# Mutating a minibinder against a Fagaceae exonuclease-domain protein

The target is a 3'-5' exonuclease domain-containing protein from Fagaceae.

Target sequence, possibly a single domain: MFSTTNISPLSFLLDIGTFGIEIHDEKVKVSVADNSAVVVAKINELKCSLKRLEIHRHLVGIDFKSNQRGKVLLLCVENHCLIIQLCRLDCVPKTLKRFLADETICFVGTGMSNIVQVLQYDDIHCGAGIDVGYLAARIWKEPNIEGYGLVELAGEVGMNIKEPIGECPDWNDSVFSDEQMKYAVHNAYTSYVIGNELLHRKRYLRGPDSDFYLRWGGSPKNRSE

Starting binder: MSEEELKELYNRIMLIFYRLVLKSIQKKFDYIREKYESGKLSEDKVKTYKRKLRKFYNQLKQMIKALKNSDDEEAKKLLEEAEELAEEIKKELK

The predicted pose of the binder on its target:
Amino acid sequence: MFSTTNISPLSFLLDIGTFGIEIHDEKVKVSVADNSAVVVAKINELKCSLKRLEIHRHLVGIDFKSNQRGKVLLLCVENHCLIIQLCRLDCVPKTLKRFLADETICFVGTGMSNIVQVLQYDDIHCGAGIDVGYLAARIWKEPNIEGYGLVELAGEVGMNIKEPIGECPDWNDSVFSDEQMKYAVHNAYTSYVIGNELLHRKRYLRGPDSDFYLRWGGSPKNRSE
Amino acid sequence: MSEEELKELYNRIMLIFYRLVLKSIQKKFDYIREKYESGKLSEDKVKTYKRKLRKFYNQLKQMIKALKNSDDEEAKKLLEEAEELAEEIKKELK
Repeated sequence: MFSTTNISPLSFLLDIGTFGIEIHDEKVKVSVADNSAVVVAKINELKCSLKRLEIHRHLVGIDFKSNQRGKVLLLCVENHCLIIQLCRLDCVPKTLKRFLADETICFVGTGMSNIVQVLQYDDIHCGAGIDVGYLAARIWKEPNIEGYGLVELAGEVGMNIKEPIGECPDWNDSVFSDEQMKYAVHNAYTSYVIGNELLHRKRYLRGPDSDFYLRWGGSPKNRSE
Repeated sequence: MSEEELKELYNRIMLIFYRLVLKSIQKKFDYIREKYESGKLSEDKVKTYKRKLRKFYNQLKQMIKALKNSDDEEAKKLLEEAEELAEEIKKELK
């Protein structure tokens, strides 16, 4: 059925801002969304990726970054990372607000109390957010690791993070370099990878306690750091 | 709504999205060109911008192919604009 003349123009628009980069020796697809139509379509792509996963792995890496001229929301599922340039949107799409408010999705990041707070300035409610360190401490029942940073937490799951990690952009820029995209998505992506590994190891190593994630899907509040 | 009316609606929506694609590529090309003119680009940015320009060029060529045989006057106008932008990007890639 398909010829080159039948390619949807929406697919072109979605592809413009999408590039492959390497993070921690893994190939990661990064999409920059600078308008509402791209945001809606990319969020629907992330939802489709989650539907293909087992319910206990409905996990999304999240981060928020800002400077004087811009702010971005970062979302990661598997090897797909989305940079949403909130500063370039006329308004926050309802599709994005519903996605973040979905209590069946576990949003993991670092500094989650700050992320939740700053999202409220854009009238965005994050329904089930948790710090990756807090998640790790609970799953492993080791309270001292709650204070670990991403480098230390990555080490606990067998990842070796090499610094420096990219270059900080002006978040309102029309184009990001590969090093700027790496810097942007690093925390959200790394939080996702750590969180996913923790949930996989918990399931693999534990029988009766493996339903922790399923019970969590309905929790209205999660403590974050 | 008839099949012909649905086809016309689809074509108008398609052209709106193609115009958004063209506008997005133009804006990103203008940004990259400004950065080249400003001077001091790191090796990473030079490499990244060249790769992104190649992608934009390839996307424009596919858009041009999709618009090439249309009888629609707005599609012909988009085609001309896309061809001009593709040539400008091609010059920068040299």

Every structure and outcome here was predicted by computer, and none was measured.

## Round 1

Mutating the starting binder with V21→Y + T48→Y was predicted to diminish binding greatly. Binder V21 had nestled among target F12, L13 and I16, while T48 hydrogen-bonded to the backbone of target D178. No reliable complex emerged, perhaps because one or both rings lacked room. The starting design remained the current lead.

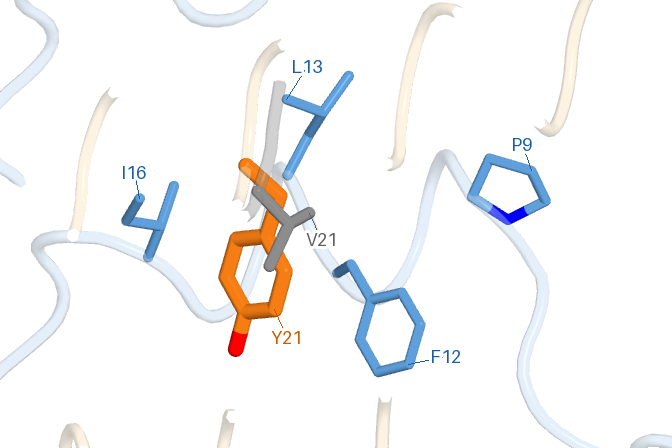
V21→Y, with the old side chain gray, the new one orange, and target F12, L13 and I16 blue. These views use one predicted model apiece and draw its polar contacts as dashes; the discussion ignores those that don't recur across predictions.

## Round 2

With K27→G + Y31→L, predicted affinity was far lower, and the binder's placement became uncertain. Removing K27 eliminated a positive charge near target R88, but glycine can destabilize a helix. Leucine also lacks the ring that Y31 had laid against the target's D173–V175 loop.

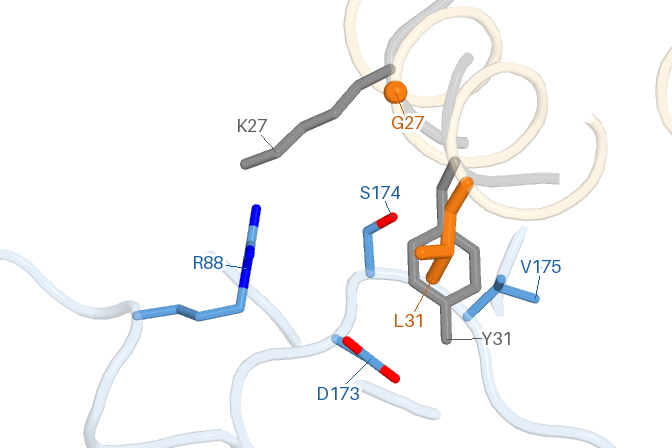
K27→G + Y31→L near target R88, D173, S174 and V175.

## Round 3

The Y18→M + K65→Q variant was predicted to bind worse than the current lead. Binder Y18 had touched target P9 and F12, whereas methionine reached only F12. K65 had merely grazed the target, so the lost ring seemed the likelier cause.

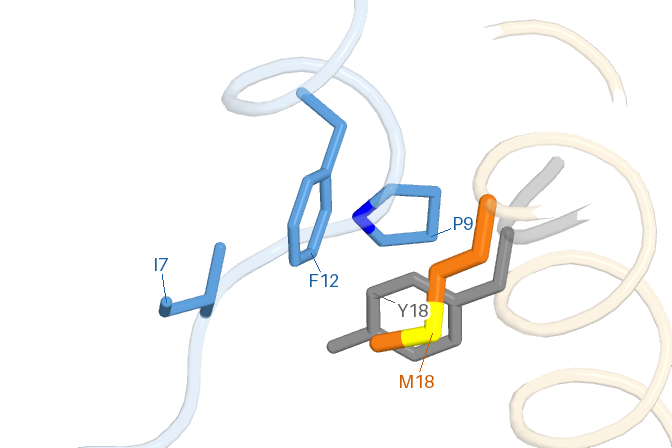
Y18→M beside target I7, P9 and F12.

## Round 4

N58→R + A66→M was predicted to boost binding, and the variant became the current lead. Neither position, both on the binder's second helix, had engaged the target consistently. Now R58 formed a salt bridge with target D15, and M66 rested against target F12. Either longer side chain could explain the gain. On the first helix, S24 also acquired a hydrogen bond to target D34, although some packing on target P9 and L13 disappeared.

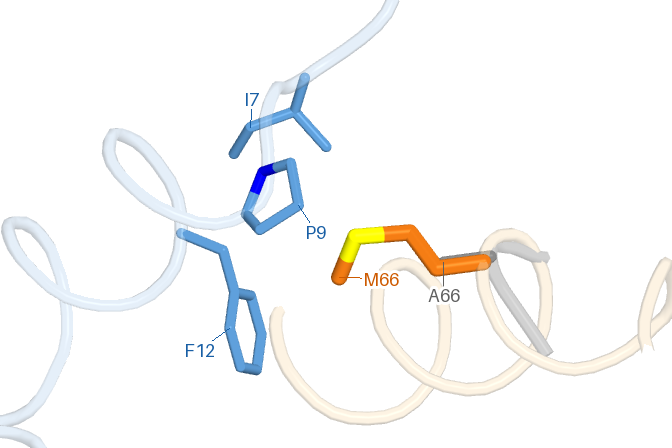
A66→M near target I7, P9 and F12, with the old binder overlaid on the new pose.

## Round 5

Predicted binding was much weaker after K28→T + Y31→R, with no dependable bound structure. Binder K28 had formed a salt bridge with target D34, and both residues had leaned on target S174 and V175. A short threonine and a charged arginine probably covered this loop poorly.

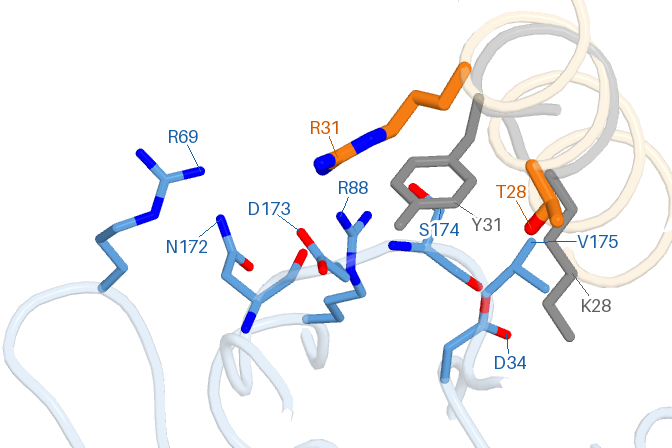
K28→T + Y31→R overlaid on the earlier pose, near target D34, D173 and V175.

## Round 6

L20→A + R51→A gave lower predicted affinity than the current lead. Binder A20 still touched target N35, but A51 could not keep arginine's salt bridge to target D178. That lost charge pair was a plausible cause, though the smaller side chain at 20 may have contributed.

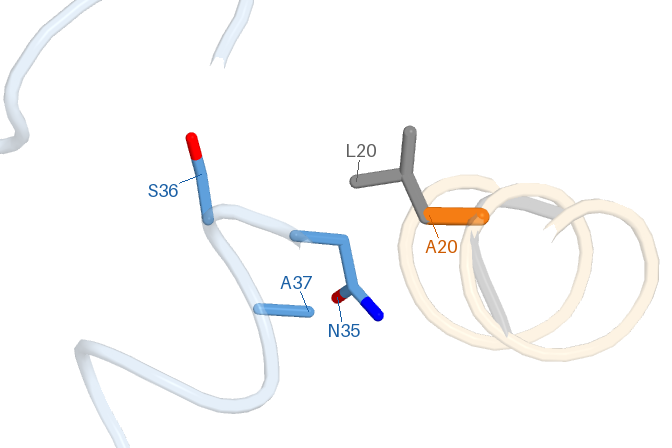
L20→A beside target N35, S36 and A37.

## Round 7

Introducing K55→M + Q59→L was predicted to diminish binding. Both new side chains touched target D15 and I16, but K55's salt bridge and Q59's hydrogen bonds to D15 vanished, and the binder shifted. The target's aspartate apparently preferred polar partners to hydrophobic ones.

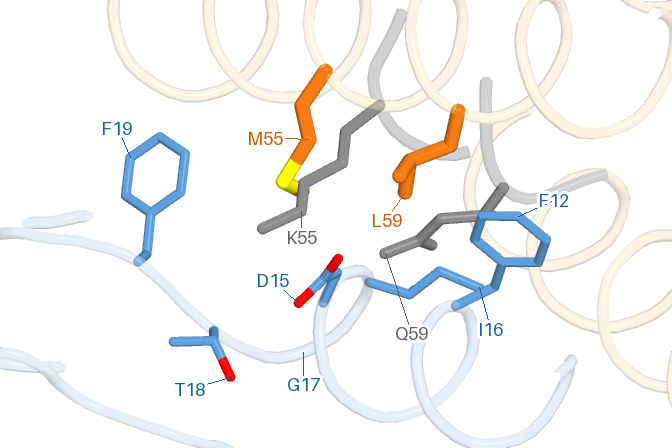
K55→M + Q59→L facing target D15, I16, T18 and F19.

## Round 8

The binder carrying K28→M + Y49→W was predicted to bind far worse. M28 met target I16 and V175 without the salt bridge to D34, while W49 kept tyrosine's contact with target V175 and added S177. The binder moved, suggesting that this extra packing did not fit the earlier arrangement.

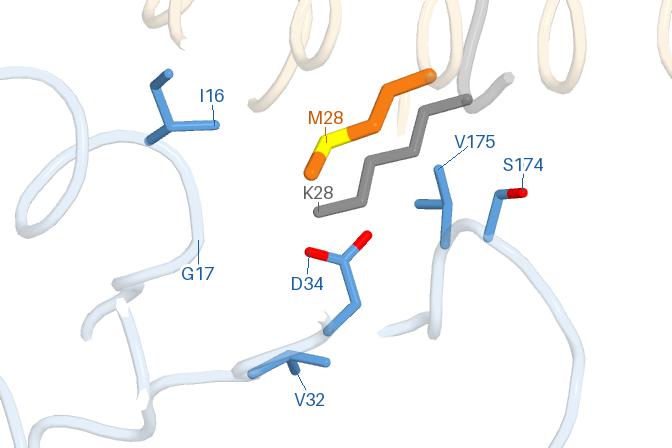
K28→M among target I16, D34, S174 and V175.

## Round 9

For Y31→D + K55→Q, predicted affinity was much lower, and no convincing pose was found. Binder D31 would put a negative charge near target D173 in place of an aromatic ring. Neutral Q55, meanwhile, could not reproduce lysine's salt bridge to target D15.

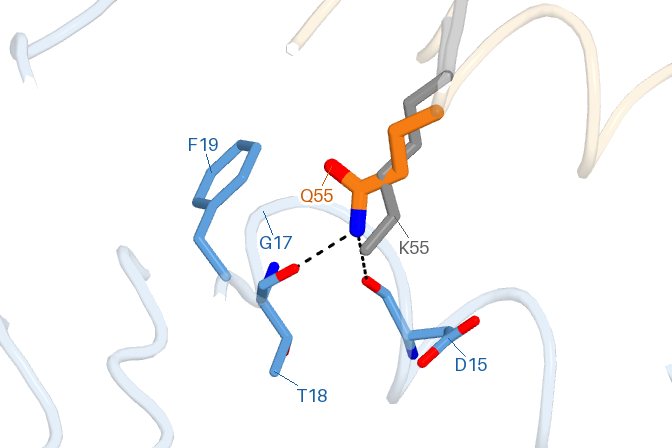
K55→Q near target D15, T18 and F19.

## Round 10

V21→Y + M63→Y left predicted binding essentially unchanged, so the current lead stayed. In a shifted pose, binder Y21 touched target L13 as well as F12 and I16, while Y63 only brushed F12, where methionine had packed. Tyrosine could therefore be accommodated at 21, casting suspicion on T48→Y in round 1, although the parent designs differed.

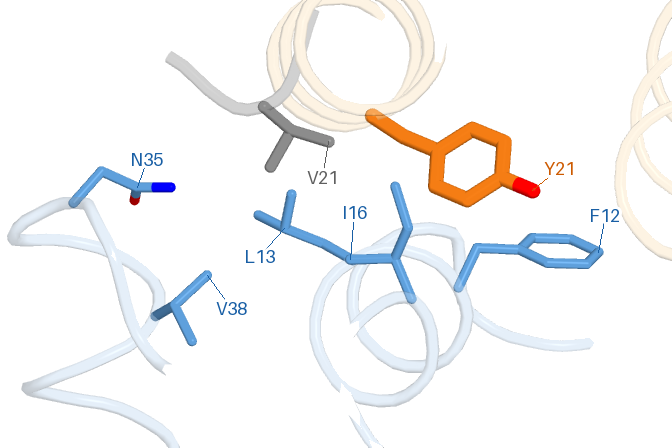
V21→Y among target F12, L13, I16 and V38.

## Round 11

F17→H + Y18→K was predicted to diminish binding sharply, leaving no trustworthy complex. Binder F17 had lain against target L13 and A37, and Y18 against target F12. Placing two more polar residues together on this hydrophobic patch may have cost too much packing.

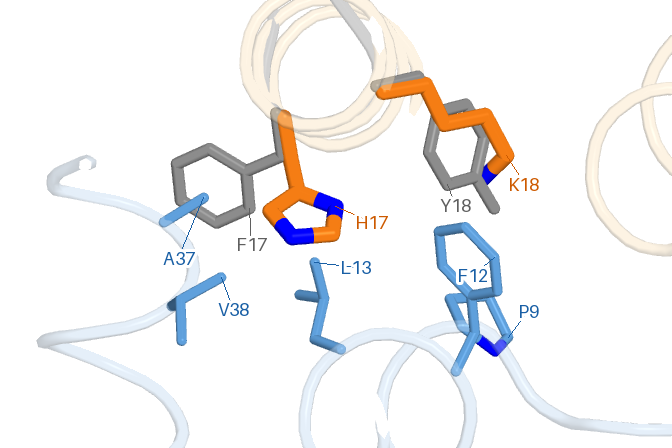
F17→H + Y18→K superimposed on the earlier pose, near target F12, L13 and A37.

## Round 12

With V21→T + Q62→M, predicted binding was far weaker. Binder T21 retained target F12 and I16, while position 62 kept F12 but lost I7. Such modest contact changes did not explain the size of the drop, though burying threonine's hydroxyl among hydrophobic residues could be costly.

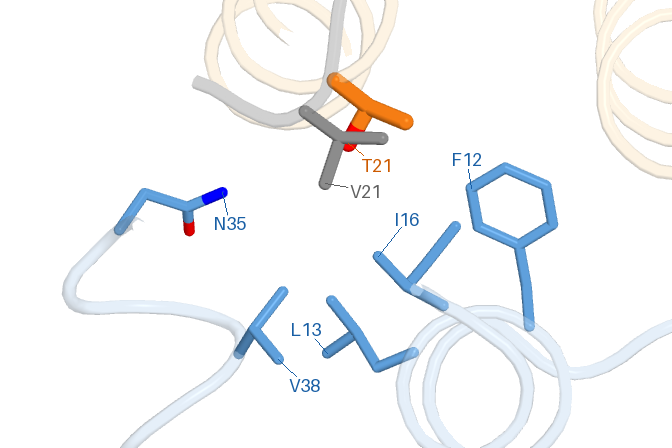
V21→T beside target F12, L13 and I16.

## Round 13

The K28→N + K45→H variant was predicted to bind much worse and could not be placed reliably. The binder's lysines had paired with target D34 and E167, respectively, and touched the target's S174–S177 stretch. Their shorter, largely uncharged replacements may have loosened the hold on that loop.

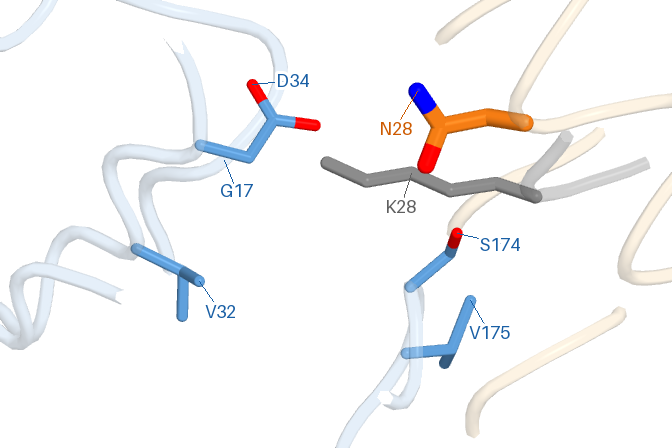
K28→N near target D34, S174 and V175.

## Round 14

After K28→Q + K65→Q, predicted affinity was higher, and both mutations joined the current lead. Binder Q28 kept its packing on target S174 and V175 without the D34 salt bridge, so that charge pair appeared dispensable. Position 65 only skimmed the target before and after. The contacts offered no clear reason for the gain, though glutamine may supply reach and polarity without the cost of burying a charge.

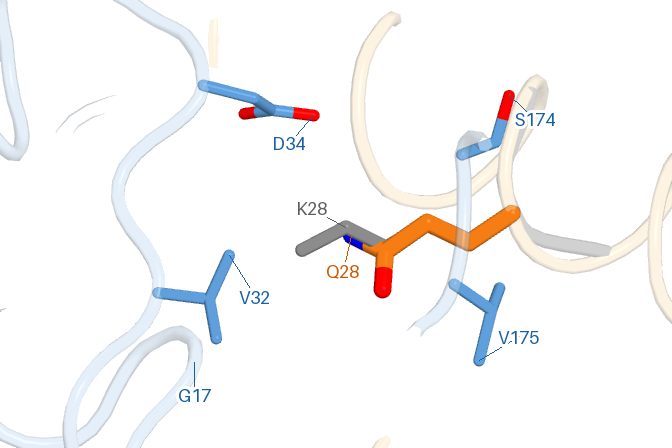
K28→Q near target D34, S174 and V175.

## Round 15

L20→I + S24→D made predicted binding much weaker, and no credible pose remained. Binder S24 had hydrogen-bonded to target D34, which an aspartate would probably repel. Isoleucine, branched close to the backbone, may also have disturbed the fit that L20 had against target N35.

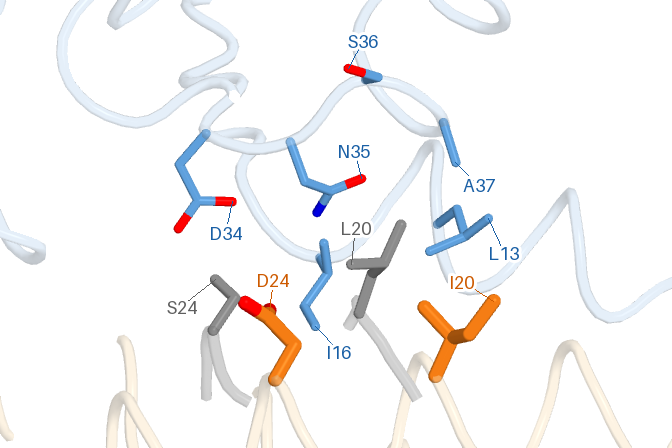
L20→I + S24→D facing target I16, D34 and N35.

## Round 16

Predicted affinity for I32→K + Q65→Y was far lower, with the binding geometry unresolved. Binder I32 had made a hydrophobic contact with target V175, a role poorly suited to lysine. Q65 had scarcely reached target T5, although a bulky tyrosine there could also have interfered.

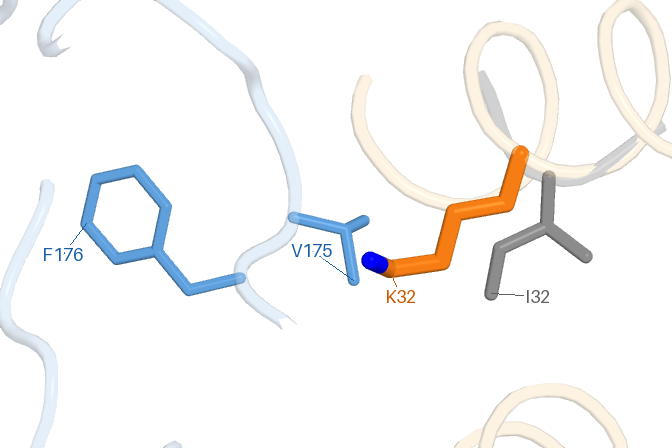
I32→K laid onto the earlier pose, beside target V175 and F176.

## Round 17

F17→Q + Y31→F was predicted to boost binding and was carried into the current lead. Binder F31 still covered target D173, S174 and V175 despite losing the hydrogen bond to D173. Alongside the setbacks involving leucine, arginine and aspartate there, this suggested that the ring mattered more than its hydroxyl. Binder Q17 kept target A37 but lost L13. With no new contacts, the source of the gain was unclear.

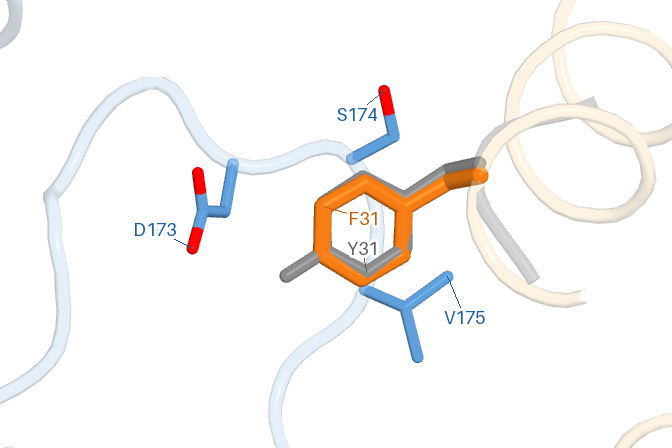
Y31→F against target D173, S174 and V175.

## Round 18

The V21→A + K52→W design was predicted to bind far worse than the current lead. Binder W52 preserved lysine's contacts with target F19, V175 and F176 and added G17. However, A21 no longer reached target I16, and binder M66 lost target F12. Thinner hydrophobic packing, tryptophan's bulk or the lost charge could each have contributed.

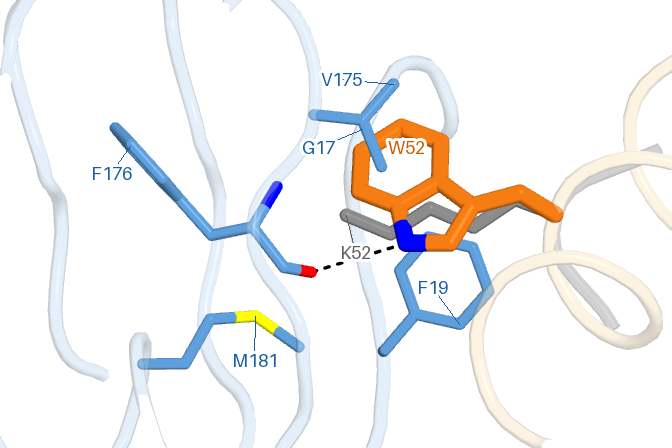
K52→W among target G17, F19, V175 and F176.

## What this target wants from a binder

The best design came from round 17 and was predicted to bind far better than the start. It carried F17→Q + K28→Q + Y31→F + N58→R + K65→Q + A66→M.

Final binder: MSEEELKELYNRIMLIQYRLVLKSIQKQFDFIREKYESGKLSEDKVKTYKRKLRKFYRQLKQMIQMLKNSDDEEAKKLLEEAEELAEEIKKELK

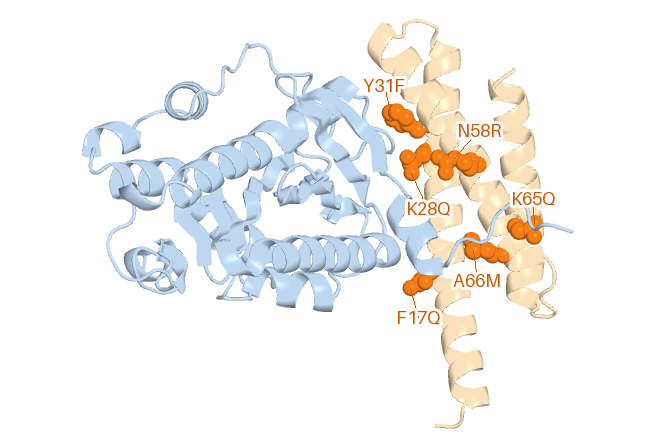
The final complex, with the target pale blue, the binder pale orange and the mutated side chains as orange spheres.

Because mutations came in pairs, preferences at single positions remain inferences. Against the target's D173–V175 loop, the predictions favored an aromatic ring at binder position 31, hydrophobic isoleucine at 32 and glutamine at 28. Around target F12 and I16, they favored nonpolar packing from binder Y18, V21 and M66, while glutamine was accepted at 17.

For the target's acidic residues, they favored positive or hydrogen-bonding partners: binder K55, R58 and Q59 for target D15, S24 for target D34, K45 for target E167, and R51 for target D178.

The predictions disfavored designs that placed acids near target D34 or D173, stripped polar partners from target D15, put lysine at binder position 18 or 32, or exchanged binder V21 for alanine or threonine.